A site built mostly from hydrophobic helices poses a hard chemical problem: it offers few charges or hydrogen bonds to set a partner's position, and one greasy stretch looks much like the next. The target here, an AtpZ/AtpI family protein from unclassified Bacillota, presented such a surface to a 92-residue minibinder that met it with two helices.

Target sequence: MNHLWLAVEFGTTVVMGFVIGMYVDSRTSSRPWGAIIGFLLGVLSGALSVKQSVNRMTRRNGGSRGRGR

Starting binder: PSPEEEAKEIEEAIIVLEMDIGFLKHVGSKVINWIEDFVEDYKNAVDDDEDAEEKIEEAEKFKNIIIKIIKSIIEFVIKNIKEYIEKLKALQ

Predicted structure:
Amino acid sequence: MNHLWLAVEFGTTVVMGFVIGMYVDSRTSSRPWGAIIGFLLGVLSGALSVKQSVNRMTRRNGGSRGRGR
Amino acid sequence: PSPEEEAKEIEEAIIVLEMDIGFLKHVGSKVINWIEDFVEDYKNAVDDDEDAEEKIEEAEKFKNIIIKIIKSIIEFVIKNIKEYIEKLKALQ
Repeated sequence: MNHLWLAVEFGTTVVMGFVIGMYVDSRTSSRPWGAIIGFLLGVLSGALSVKQSVNRMTRRNGGSRGRGR
Repeated sequence: PSPEEEAKEIEEAIIVLEMDIGFLKHVGSKVINWIEDFVEDYKNAVDDDEDAEEKIEEAEKFKNIIIKIIKSIIEFVIKNIKEYIEKLKALQ
């Protein structure tokens, strides 16, 4: 399991979304909306990856554990 | 995979995740400011219109809705990252 890679991937995904959005803004004169949308898409994409990793950790270790205690 | 290397990787991952939270808060604040500036420019542009009062009210409502959505998304994502950090700390 490569936790550091996931953490870096999240940051990279958000930055890439933001940069791509700014590029679209400069080409279409739609500032600042491209950057805003790119940021949000990057954030949501990264969050799904984090949520999947948390779910996998919970299933592997906590799937057999009962409720309570 | 040595236990020492695994522990060091987890520690570094936590540091990067905490930096990601700070980055989200910083850029989120900038995004909100950009939306506020955009709406303010619109309100100034329509101030002389016959329907100015109605247009200004609708623009303020639009601004409030968008900002609320963005804040909710950022808060949700930060919560998920903090949950992941807690899971990683539990492995140590």

Structures and outcomes alike were computed, with no assay behind any verdict. Each mutant was made from the best design so far and compared with it. Target residues are marked as such, and all others belong to the binder.

The first mutant, V16->I/Y84->L, was in summary a large predicted setback. V16 had rested on target A7 and V8, while Y84 had hydrogen-bonded to target H3 and lain against target L6, V50, S53, V54 and M57. The mutant could not be placed reliably. Leucine lacks both the ring and the hydroxyl of tyrosine, a plausible cost, though the bulkier isoleucine may have contributed.

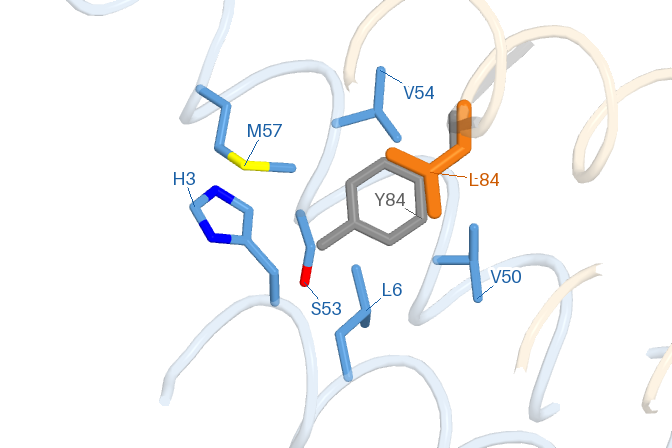
Y84->L beside target H3, L6, V54 and M57, with the old side chain gray, the new one orange and target residues blue. The close-ups each come from a single predicted structure, whose polar contacts are dashed; the text counts only contacts that most of the models share.

With G28->F, predicted binding went up. The new ring only grazed target F39, as glycine had, so direct contact did not explain the gain. Elsewhere, F38 reached target P32 and I74 reached target V43; replacing a flexible glycine may have steadied the first helix. This change was carried forward.

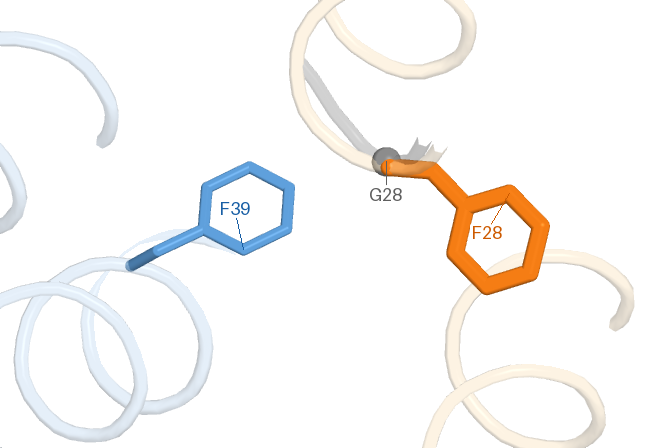
G28->F beside target F39.

Computed for E9->L/I70->L was weaker binding to the target. E9 had leaned on target L4, whereas leucine merely brushed target M1 and L4. Position 70 still met target L40, but the two contacts just gained by F38 and I74 disappeared. A greasier side chain had not meant closer packing.

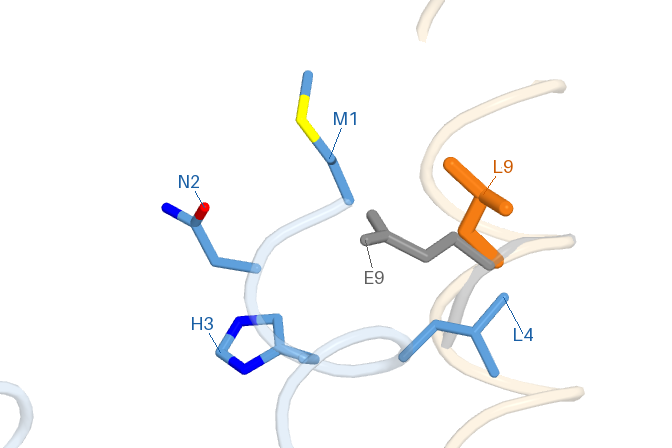
E9->L beside target M1, N2, H3 and L4.

The F76->W/I81->E mutant was modelled as a far worse binder than the best design so far. I81 had covered target F10, which glutamate hardly reached, and tryptophan added only a glancing contact with target L44 where F76 had made no steady one. The binder shifted, losing contacts with target L4 and V8 while E9 formed a salt bridge with target R60. A charge on an aromatic patch was the likelier culprit, though it was not tested alone.

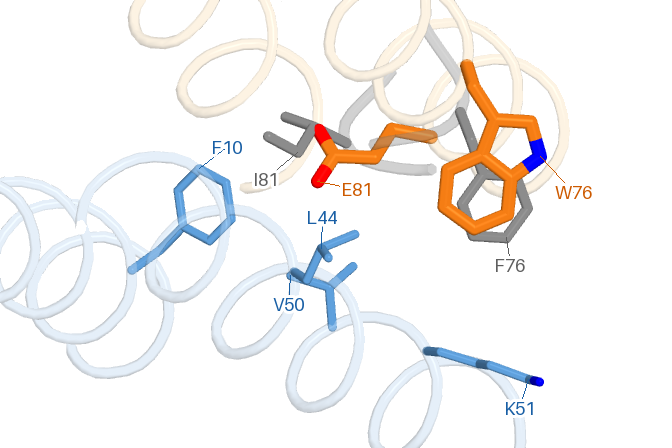
F76->W/I81->E beside target F10, L44, V50 and K51.

L17->E was predicted to be strongly affinity-reducing. Leucine had sat against target A7, and with glutamate no dependable arrangement emerged. An alanine methyl group cannot repay a carboxylate for the water it sheds, which suggested that position 17 needed a nonpolar side chain.

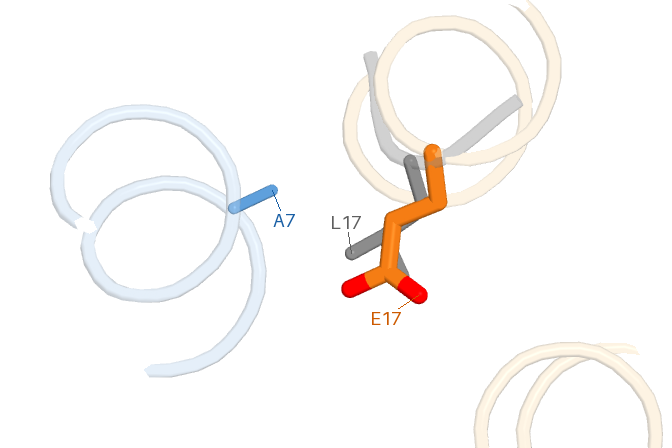
L17->E beside target A7, with the mutant laid onto the earlier design's pose.

I74->F/L88->E amounted to a large computed setback. I74 had fitted against target F39 and V43, and L88 against target H3; the mutant's placement was uncertain. The ring may have crowded the helices, or glutamate may have spoiled a nonpolar contact, but the two effects could not be separated.

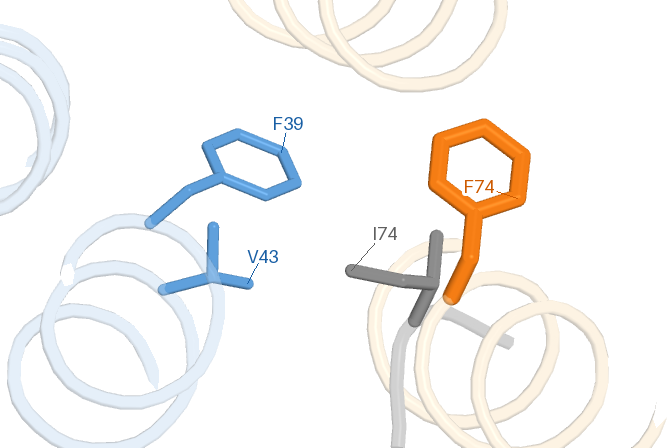
I74->F beside target F39 and V43.

What happened to modelled binding with L17->F/V31->L was that it rose. F17 kept target A7 and added target L6, while L31 kept target I36 and F39 and added target A35. Further contacts formed, including I10 with target H3 and W34 with target M22, although a few lapsed, such as I73 with target L44. Both larger hydrophobic side chains seemed to fill available room, and the pair was kept.

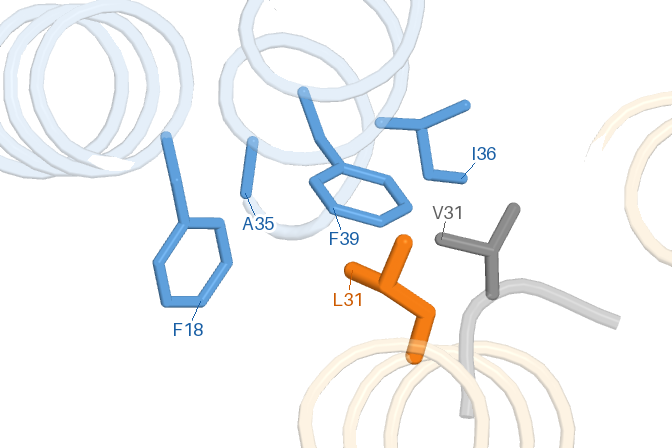
V31->L beside target F18, A35, I36 and F39.

For F17->L/D20->I, the calculation gave much weaker binding. Position 17 left target L6 and A7 for target V50, and isoleucine touched target A7 as well as target F10, the aspartate's former partner. The whole binder moved, with E12 and A13 losing target L4. Aspartate might have helped to fix the alignment of the helices, though the return to leucine confounded that reading.

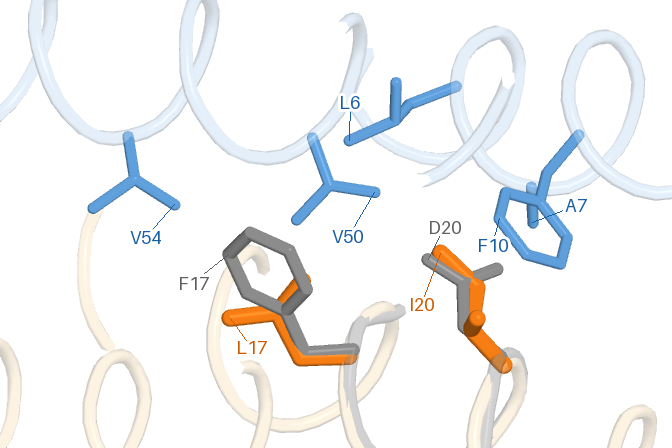
F17->L/D20->I beside target L6, A7, F10 and V50, with the old binder laid onto the new pose.

The E6->D/Y84->I mutant was predicted to bind worse than the best design so far. Neither acid at position 6 made steady contact. Y84 had hydrogen-bonded to target H3 and touched target V54, and isoleucine did neither. That loss was the probable cause, and a new hydrogen bond from E9 to target H3 apparently did not make up for it.

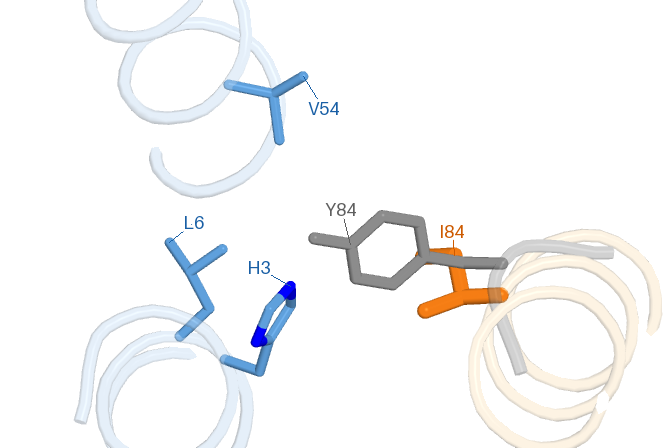
Y84->I beside target H3, L6 and V54.

E9->P/Y84->R was labelled sharply affinity-reducing in the prediction. E9 had touched target N2 and hydrogen-bonded to the backbone of target H3, the residue that Y84 also held. No trustworthy pose remained. Proline tends to break helices and arginine trades an aromatic ring for a flexible charge, so either could have unsettled this end of the interface.

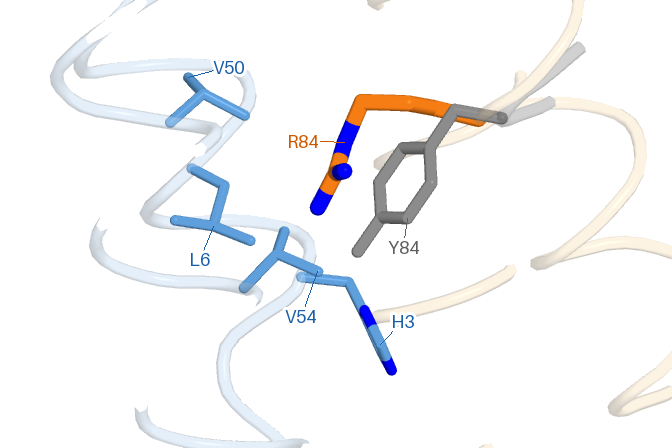
Y84->R beside target H3, L6, V50 and V54, with the mutant laid onto the earlier design's pose.

E12->Q was, in sum, predicted to be roughly neutral. Glutamine lay on target L4 as glutamate had, suggesting that this contact did not need the charge. I10 lost target H3 and Y84 lost target V54 at little apparent cost. The change was not retained.

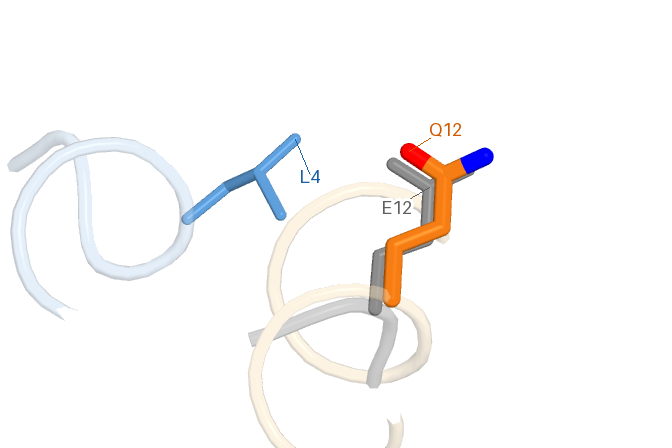
E12->Q beside target L4.

With D20->I/I74->T, expected binding fell steeply. I20 again added target A7 to target F10, while the smaller, polar threonine nearly lost I74's contact with target F39. The binder again slid away from target L4, bringing A13 to target M57. A similar shift in both mutants carrying D20->I pointed to that change, without isolating it.

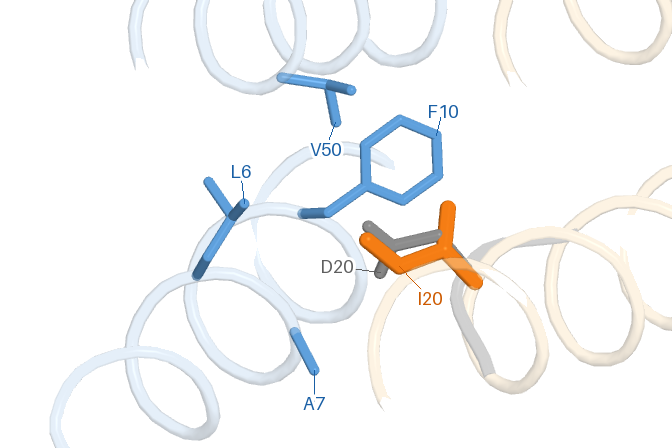
D20->I beside target L6, A7, F10 and V50, with the old binder laid onto the new pose.

Weaker binding was computed for F38->L/Y84->L. Leucine at 38 preserved the contacts with target P32 and W33, but leucine at 84 gave up target V54 and the hydrogen bond to target H3. This echoed the isoleucine mutant and again implicated the missing tyrosine, although losing the F38 ring may also have mattered.

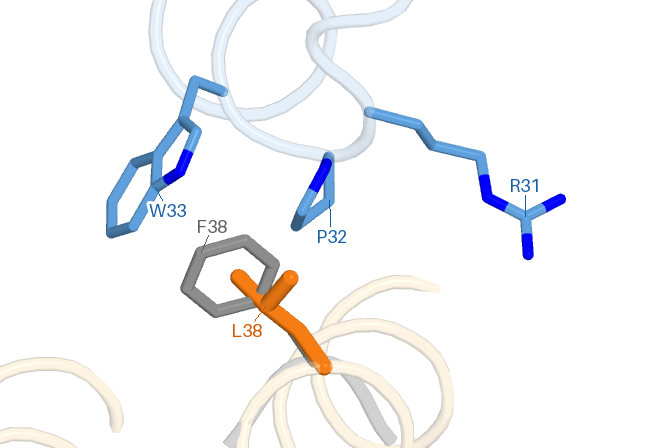
F38->L beside target R31, P32 and W33.

The F17->L/W34->F mutant was expected to be a much poorer binder than the best design so far. L17 held target A7 but lost target L6. F34 kept target M22, R31, P32 and A35 but no longer reached target F18, which K30 and L31 touched instead. F23 also lost target V14, and F38 lost target W33. Shrinking two side chains together may have loosened the fit along the first helix.

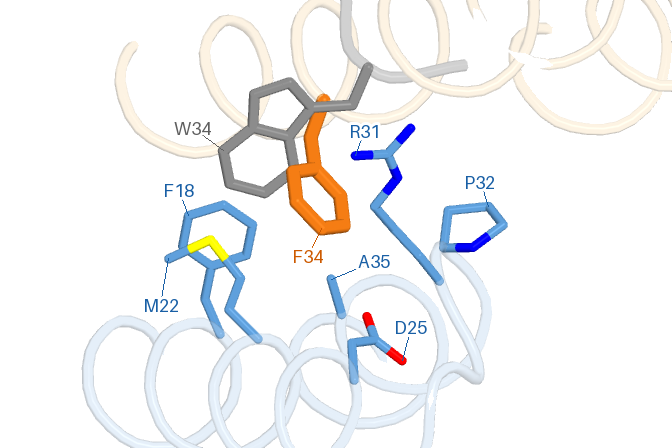
W34->F beside target F18, M22, R31, P32 and A35.

I35->L/I81->L came out as affinity-enhancing in the prediction. Position 35 moved from target I36 to target P32 and W33, while position 81 stayed on target F10. Leucine matches isoleucine in size but branches farther from the backbone and suits helices better, so either fit or helix stability could have helped. Both changes were carried forward.

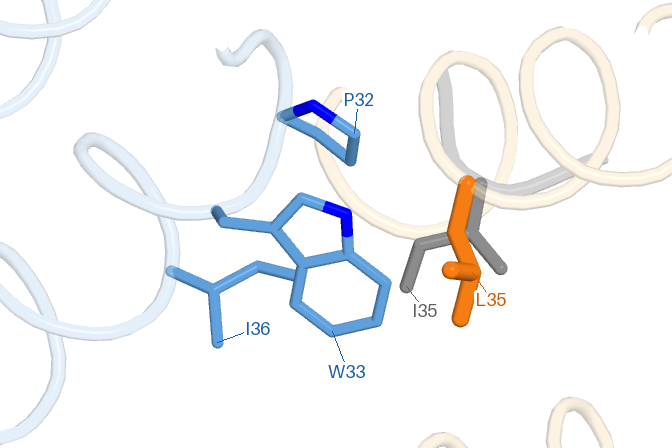
I35->L beside target P32, W33 and I36.

The summary for A13->I/L31->D was a large modelled setback. Position 13 still met target H3 and L4, but its neighbours E12 and V16 lost target L4. L31 had spanned target A35, I36 and F39, whereas aspartate kept only target I36. A short, charged group in this nonpolar patch was probably costly, and crowding by isoleucine may have added to the damage.

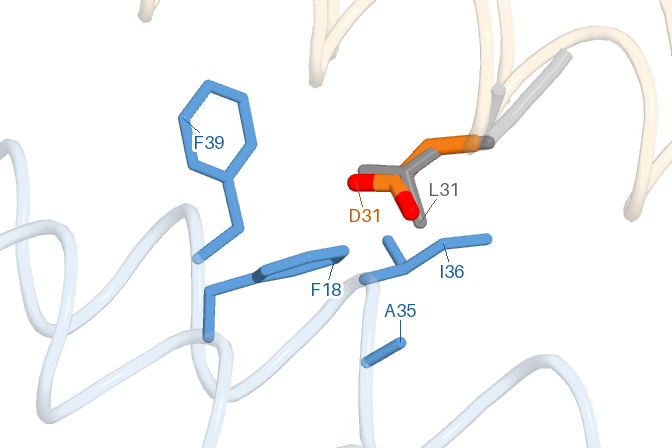
L31->D beside target F18, A35, I36 and F39.

With W34->Q, predicted binding stayed about level. Tryptophan had spread over target F18, M22, R31, P32 and A35, yet glutamine kept only target P32. L31 picked up target F18, perhaps compensating, but the contacts did not fully explain the tolerance. The result cautioned against blaming the tryptophan's loss alone for the F17->L/W34->F outcome. W34 was retained.

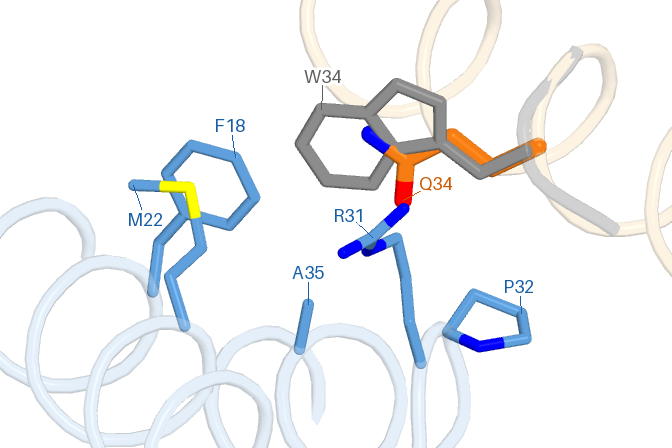
W34->Q beside target F18, M22, R31, P32 and A35.

The best design overall combined L17->F/G28->F/V31->L/I35->L/I81->L. It was predicted to bind far better than the start, with a confidently modelled interface.

Final binder: PSPEEEAKEIEEAIIVFEMDIGFLKHVFSKLINWLEDFVEDYKNAVDDDEDAEEKIEEAEKFKNIIIKIIKSIIEFVIKNLKEYIEKLKALQ

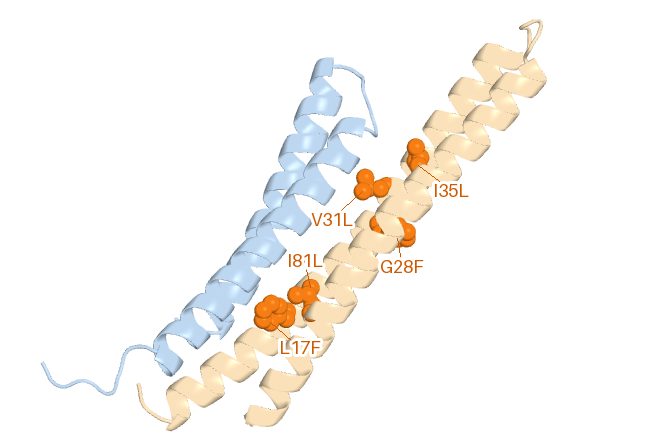
The final complex, with the target pale blue, the binder pale orange and side chains that differ from the start as orange spheres.

For this target, the predictions favored a continuous hydrophobic face refined by modest changes in size and branching. That meant phenylalanine at 17 against target L6 and A7, leucine at 31 against target A35, I36 and F39, leucine at 35 against target P32 and W33, and leucine at 81 against target F10. These arrived in pairs, so the credit was shared. Only phenylalanine at 28 improved predicted binding on its own, apparently indirectly.

The predictions also favored keeping tyrosine at 84 and glutamate at 9 for their hydrogen bonds to target H3, aspartate at 20 beside target F10, and isoleucine at 74 against target F39 and V43, again on the evidence of paired changes. Positions 12 and 34 tolerated glutamine. What they disfavored was an acid in the nonpolar face, clearly at 17 and probably at 31 and 81, and, less certainly, proline within the first helix or a greasy replacement for a polar residue that might be holding the binder in register.